# Side-chain changes in a minibinder against a slit-like protein

## The starting complex

The target was a slit-like protein from Saccoglossus kowalevskii, possibly a single domain of it, and the binder was a 73-residue miniprotein. All complexes were modelled, so the structures and binding outcomes are predictions, not measurements.

Target sequence: MSWQITLFVYVVPILLMNSGTLKGCPSVCSCEDSDGELNVDCSHGGLSEIPSNIPSDTTRLVLEYNDLTTISEHAFIELYGMVYINLGWNGITEISPSAFAGVTSLTELILHSNELTSLPETVFKELPNLKKLNISHNSLTSLPSEIFHNLTDLTTLDLSYNNLQSLNTSLFNGLYNLLVLRLYDNEITLLPSTIFHSYKTNISECSK

Starting binder: MRKRERVKGGKFSLRAPIEFRIEEDENGNKKVNIYIESKEPVPDAAIDFLIEIARKIAGEDAEIDVKILRLEE

Structure prediction before any mutation:
């Protein structure tokens, strides 16, 4: 009697974990549909690869705290409604130039706390709606000078905690909607200034 | 507040906490606040570099405030 009830309880939780997700949800993920937004949470899964069966109507994908090392070409292809991707806290060393092909609706991309040393020039070219880009806590030493030029809607760019050594100011051309730029803890080497321009500038210094 | 001392140039590594905050008023005029926290004097070359970034983002007519907090050891 009681072990039959126990078996039903165990079976129901197991089935709910596997079937409590929306149709087509990866078994290693948790899927939740809220007001027409499909959230797919694959965090803390020990994943070495992105699941191949992410539902096509996914709008938010969390892959945080896994063991991903590369993001392949077309890794998110046909996820046209995707607005949020979190790839933070992985071991990513390489991202294909076409990794984000097809996710043209993306507004927020989190790549912080990985092991990136470089990024391809065209990696963000298909993300015209991107508003927030976080690439902090990587090992970037340089960036291609035109890597951000298509991101005209960008409002927040976090490049902090990298090893950026030479940073061309043209990198920021066209980012007219930017509200926050973080450059904390980089190793930018500057040559002596040839021009100091005081036009509409105020410089104040206080001690603490 | 003490008077800013010019720091002679040479190769300089920019390791300080640095943040830009861009504001826009009701008339569309932009202001850039550049916040720097540093234990060391901030060279003029570093400030010029950050101002150049601000001009790329907000335009040549933007008001720029550079606010440096010197941290004691």
């Amino acid at each position: 009697m009681s072990w039959q009830i126990t078996l039903f309880v165990y079976v129901v939780p197991i089935l709910l974990m596997n079937s409590g997700t929306l149709k087509g949800c990866p078994s290693v993920c948790s899927c939740e549909d809220s007001d027409g937004e499909l959230n797919v949470d694959c965090s803390h899964g020990g994943l070495s690869e992105i699941p191949s069966n992410i539902p096509s109507d996914t709008t938010r994908l969390v892959l945080e705290y896994n063991d991903l090392t590369t993001i392949s070409e077309h890794a998110f292809i046909e996820l046209y409604g995707m607005v949020y991707i979190n790839l933070g806290w992985n071991g990513i060393t390489e991202i294909s130039p076409s990794a984000f092909a097809g996710v043209t609706s993306l507004t927020e991309l989190i790549l912080h706390s990985n092991e990136l040393t470089s990024l391809p020039e065209t990696v963000f070219k298909e993300l015209p709606n991107l508003k927030k880009l976080n690439i902090s806590h990587n090992s970037l030493t340089s960036l291609p000078s035109e890597i951000f030029h298509n991101l005209t809607d960008l409002t927040t760019l976090d490049l902090s905690y990298n090893n950026l050594q030479s940073l061309n100011t043209s990198l920021f051309n066209g980012l007219y909607n930017l509200l926050v730029l973080r450059l904390y803890d980089n190793e930018i080497t500057l040559l002596p200034s040839t021009i100091f321009h005081s036009y509409k500038t105020n410089i104040s210094e206080c001690s603490k | 507040m003490r008077k800013r001392e010019r720091v002679k140039g040479g190769k300089f590594s920019l390791r300080a906490p640095i943040e830009f905050r861009i504001e826009e008023d009701e008339n569309g005029n932009k202001k850039v606040n550049i916040y720097i926290e540093s234990k060391e004097p901030v060279p003029d070359a570093a400030i010029d570099f950050l101002i150049e970034i601000a001009r790329k983002i907000a335009g040549e007519d933007a008001e720029i405030d550079v606010k440096i907090l010197r941290l004691e050891e």

The binder lay against the target's C-terminal region. Its strands 1 and 2 paired through the backbone with target residues between L179 and L190, while strand 4 followed the target from K200 to K208. Binder helix 2 rested on a largely hydrophobic surface that included target L167, F172, I188 and L190.

Every swap was in the binder, and all residues numbered above 73 belong to the target. Each variant was made from, and compared with, the best design so far, called the parent.

## The paired strands and helix 2

The first variant combined R21Q, I53F and L69F. R21 had sat near the like-charged target R182, I53 against T169 and F172, and L69 against S207 and K208. Predicted affinity fell sharply, and the model could not place the binder reliably. A phenyl ring may have crowded the helix contact, but the swaps could not be separated.

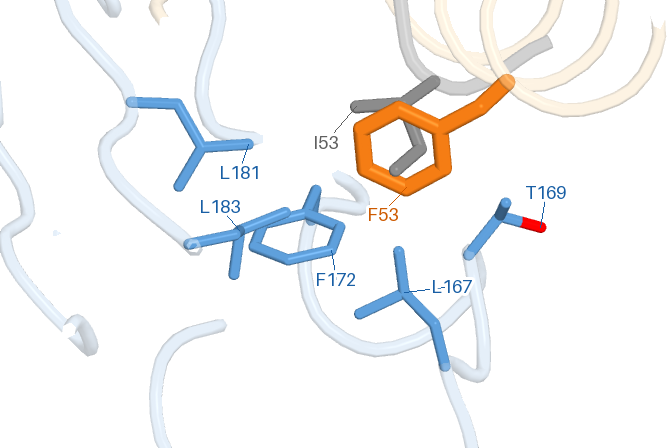
I53F near target T169, F172 and L183, with the old side chain gray, the new one orange and target residues blue. In every panel, a dashed line is a polar contact in that particular model; the text counts only contacts that most of the models share.

K11G and L69N replaced a loop lysine lying on target T189 and the strand 4 leucine beside S207 and K208. Computed binding went up, and this variant became the parent. G11 made no persistent contact, N69 only grazed C206 and K208, and some contacts elsewhere disappeared, including the hydrogen bond from binder D48 to target S193. These losses do not explain the gain.

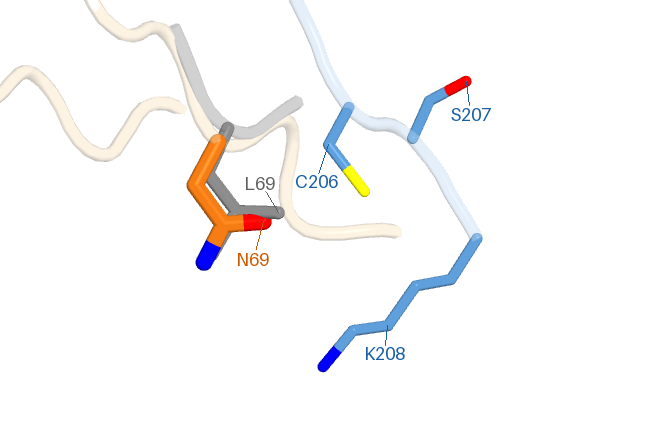
L69N beside target C206, S207 and K208.

Next came F20L with R70T. F20 had packed against target L181 and L183, while R70 touched S207 and formed a salt bridge with E205. Predicted binding was weaker. L20 kept its backbone hydrogen bond but no longer reached L183, and T70 offered E205 a hydrogen bond in place of the charge pair. Either shortening could have contributed.

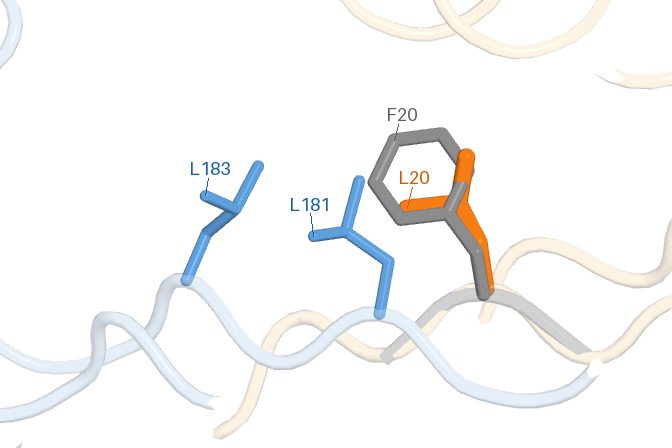
F20L beside target L181 and L183.

I22G and I53L altered the isoleucines resting on target L178 and L179 and on T169 and F172, respectively. The modelled interface deteriorated severely, leaving no dependable binding arrangement. Glycine removes the packing side chain and tends to destabilize strands, while leucine branches differently from isoleucine, so both swaps were plausible causes.

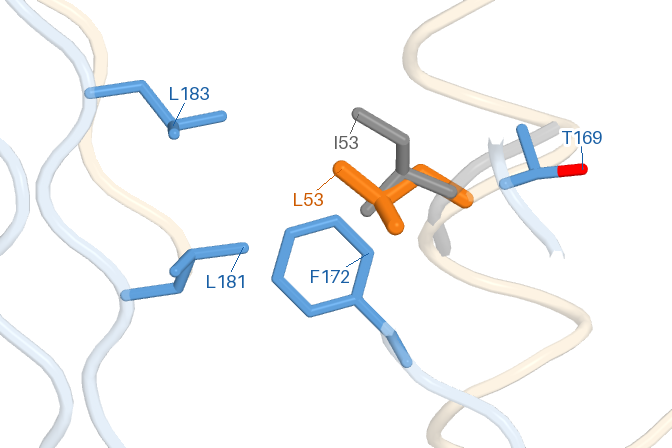
I53L near target T169, F172, L181 and L183.

F20L was then paired with R55N, which replaced an arginine hydrogen-bonded to target T201 and the backbone of Y199. The pair was predicted to impair binding. N55 held no lasting contact, and L20 again missed L183. The repeated loss suggested that the aromatic ring's reach matters, although F20L was never tested alone.

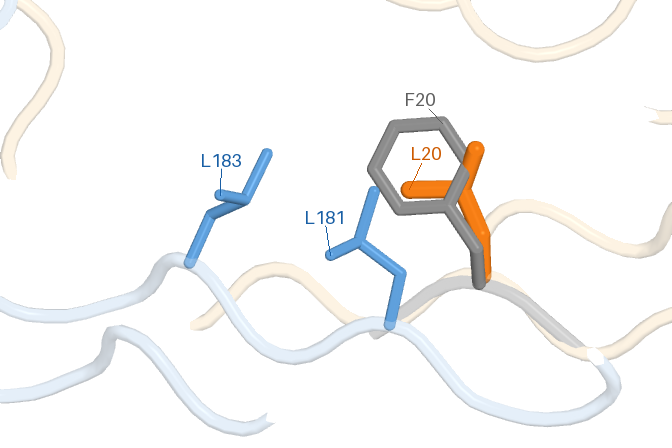
F20L with target L181 and L183.

E19D shortened a glutamate that packed on target V180 and formed a salt bridge with R182, while E63Q neutralized one that only brushed K200 and N202. Computed binding went down. D19 kept the salt bridge but left V180, and Q63 gained packing and a hydrogen bond to the K200 backbone. Lost reach at position 19, or lost negative charge near K200, may have outweighed these additions.

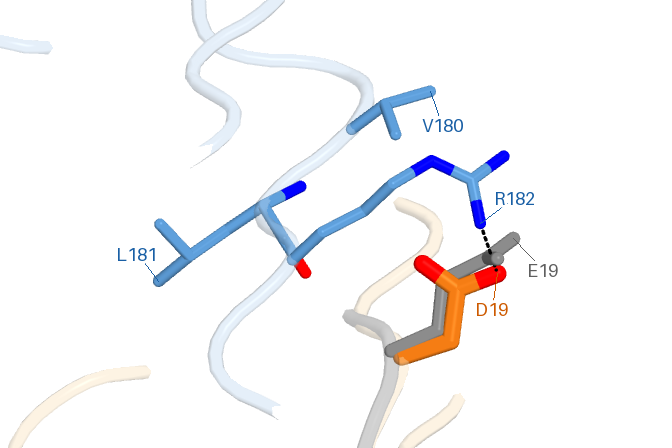
E19D beside target V180, L181 and R182.

Another variant joined E19D to I22V and E72F, changing the residues against target R182, L178 and L179, and K208, respectively. Predicted affinity dropped steeply. D19 retained only its salt bridge, V22 lost L178 and its backbone bond to L179, and F72 shifted to S207. Binder I18 and F20 also lost hold of L183, suggesting that strand 2 had loosened along its length.

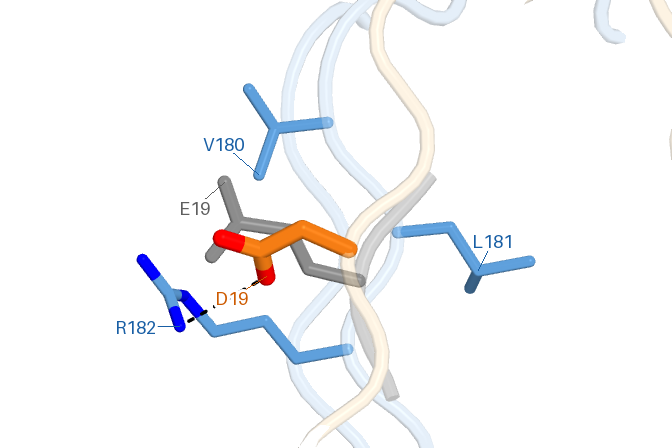
E19D with target V180, L181 and R182.

## The ends of helix 2 and neighbouring strands

A45E changed an alanine that just reached target L190, and V66I enlarged a valine that packed on I203 and paired with the backbone of N202 and S204. The modelled interface deteriorated. E45 added no new contact, I66 lost the bond to N202, and binder F20 slipped off L183. A charge beside leucine or extra bulk under strand 4 could each have been responsible.

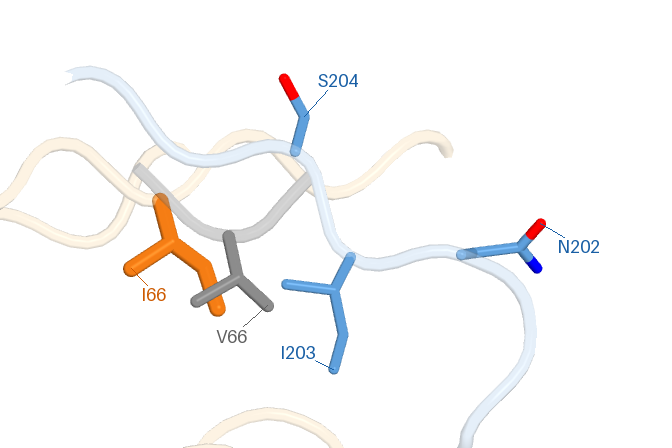
V66I beside target N202, I203 and S204.

A45I and I51V exchanged helix residues in marginal contact with target L190 and T201, respectively. Predicted affinity rose, and both swaps passed into the new parent. I45 now packed against L190, while V51 stayed marginal. Elsewhere, binder R15 gained contact with D185 and R21 no longer lay close to R182. Hydrophobic filling beside L190 was a likely explanation, though it was not isolated.

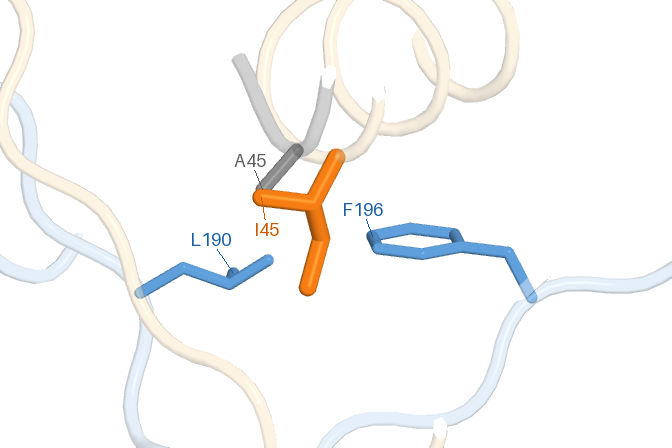
A45I near target L190 and F196.

## Strand 1 and the following loop

S13T, A16L and K67H were introduced together. S13 had hydrogen-bonded to target E187, A16 had paired with the D185 backbone, and K67 had skimmed S204. Computed binding went down. T13 packed on E187 and bonded to T189, and H67 bonded to S204, but L16 lost the backbone link and binder F12 stopped packing on L190. Those losses may have outweighed the new polar contacts.

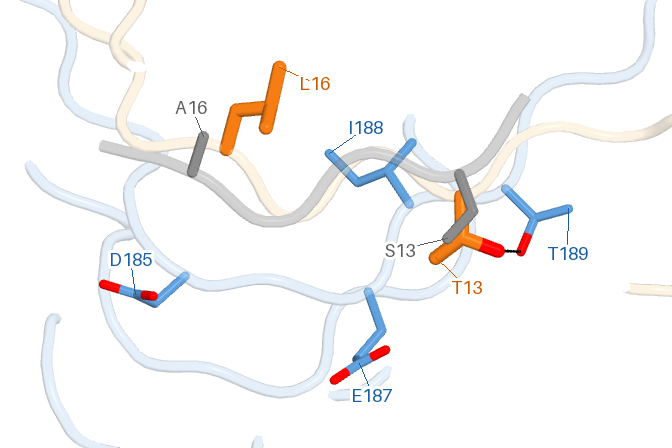
S13T and A16L near target D185, E187, I188 and T189.

S13T and A16L were next combined with F12Y, at a phenylalanine that packed on target I188 and L190. Predicted binding was stronger, making this variant the parent. Y12 kept only its backbone bond to L190, T13 packed on E187, and L16 preserved the link to D185. Binder L14 now covered L190, and I45 extended to L191 and P192. The contrast with the preceding variant suggested that tyrosine helped its neighbours repack, but K67H was also absent here.

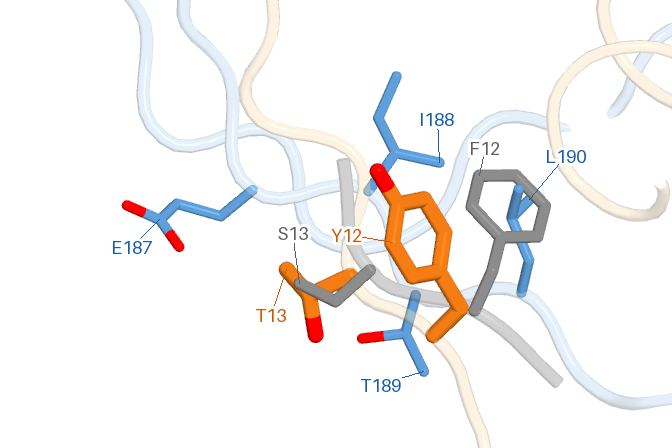
F12Y and S13T beside target E187, I188, T189 and L190.

## Helix 2 and the margins of the interface

V7L changed a residue with no regular target contact, and K56A truncated a lysine lying across target T169 and F172. Predicted affinity was essentially unchanged, so the parent was kept. A56 only grazed that surface, and binder E52 lost its hydrogen bond to T169. Both interactions appeared dispensable in this setting.

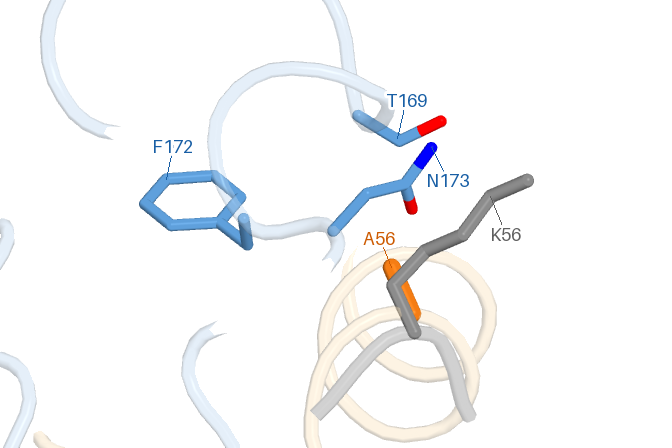
K56A near target T169, F172 and N173.

R55K and K67H altered residues that, in this parent, only brushed target Y199 and K200, and S204, respectively. Computed binding held about level, and neither swap was retained. K55 had no stable contact and H67 remained peripheral, consistent with both positions contributing little here.

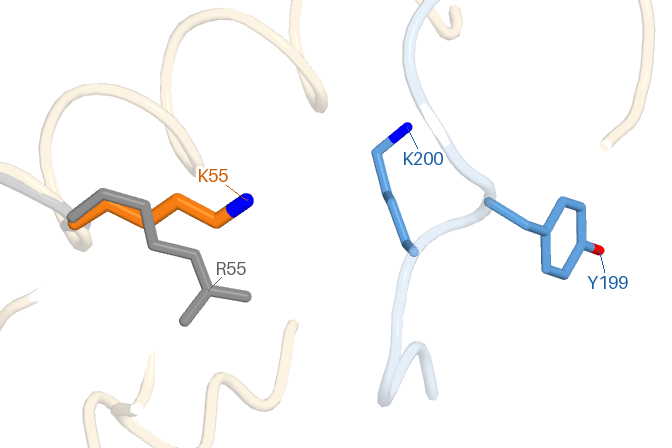
R55K near target Y199 and K200.

K56A, at the lysine over target T169 and F172, was then combined with E5K and L50F, at positions without sustained target contact. Predicted binding was much weaker. K5 and F50 stayed off the target and A56 touched F172, while binder L16, F20 and E52 lost contacts with D185, L183 and T169, respectively. Since K56A had been tolerated earlier, the other swaps may have disturbed the binder's own fold.

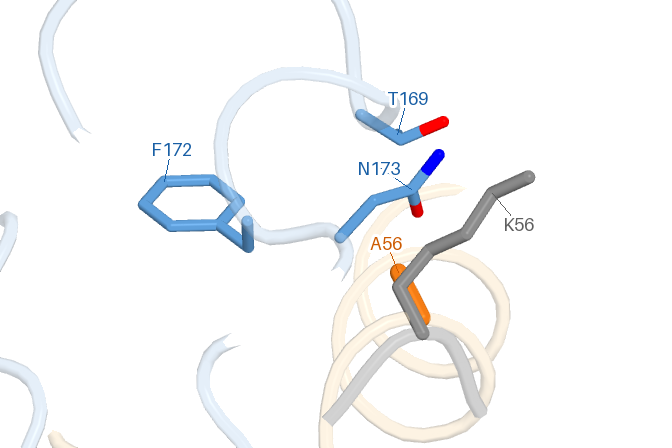
K56A with target T169, F172 and N173.

## Strand 2 and its surroundings

G9F, Y12F and I22Y changed a loop glycine away from the interface, the tyrosine paired with target L190, and the isoleucine on L178 and L179. The set was predicted to impair binding greatly. F9 found no partner and F12 kept its backbone bond, but Y22 lost L178. Binder L14, L16 and P17 also lost contacts, despite gains near strand 4. Poor fit of the ring at position 22 was one possible cause, alongside an altered loop and the reversal at position 12.

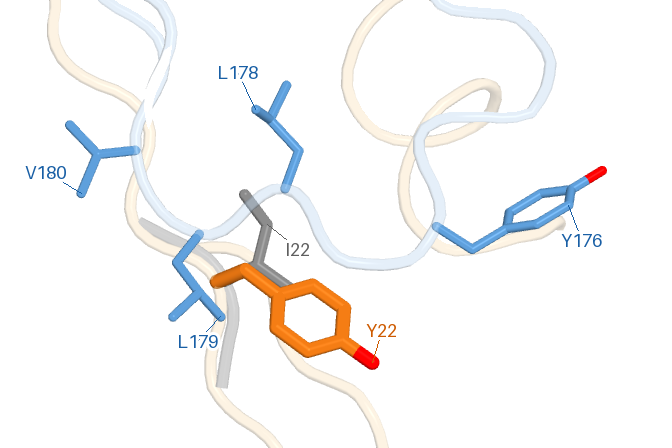
I22Y near target Y176, L178, L179 and V180.

I22L and I53L replaced the isoleucines on target L178 and L179 and on T169 and F172, while A46P changed a helix residue at the edge of L190. Computed binding fell drastically, and no trustworthy complex emerged. Proline can distort a helix, and leucine may not reproduce isoleucine's fit, but no single swap could be blamed.

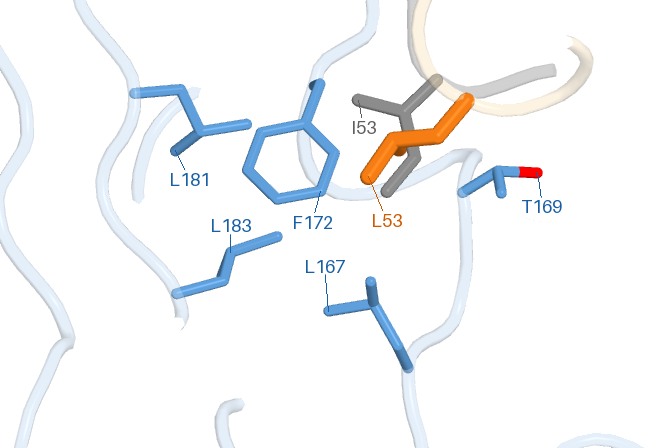
I53L near target L167, T169, F172, L181 and L183.

## What the target favors

The best design carried K11G, F12Y, S13T, A16L, A45I, I51V and L69N. Its predicted binding was much stronger than that of the start, and its interface was modelled with confidence.

Final binder: MRKRERVKGGGYTLRLPIEFRIEEDENGNKKVNIYIESKEPVPDIAIDFLVEIARKIAGEDAEIDVKINRLEE

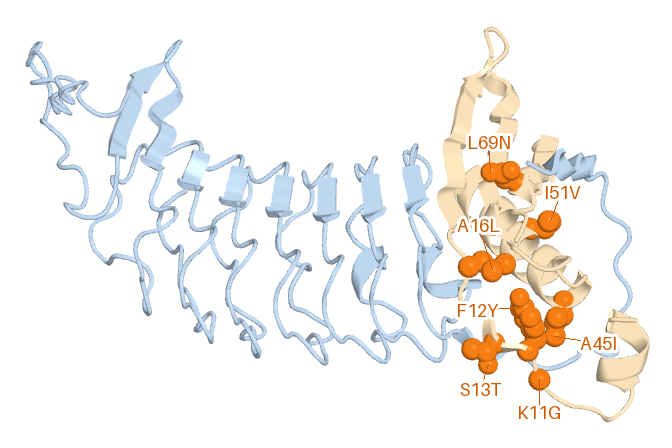
The final complex, with the target pale blue, the binder pale orange and side chains that differ from the start as orange spheres.

The predictions favored backbone pairing along target L179 to L190 and N202 to K208, supported by closely fitted hydrophobic side chains. In the binder, these were an aromatic F20 spanning L181 and L183, I22 on L178 and L179, I53 on T169 and F172, and a compact V66 on I203. L14, I45 and F49 covered L190, with Y12 paired to its backbone, although L14 and F49 were never varied. Long charged side chains appeared to suit the polar sites, with binder E19 meeting target R182, R70 meeting E205, and the unvaried R15 meeting E187.

Positions 55, 56 and 67 tolerated some substitutions. The predictions argued against replacing I22 or I53, shortening E19, F20 or R70, and putting charge or proline at positions 45 and 46, respectively. Bulky additions away from the interface also accompanied large predicted losses. Because every variant combined swaps, these preferences remain inferences about individual positions.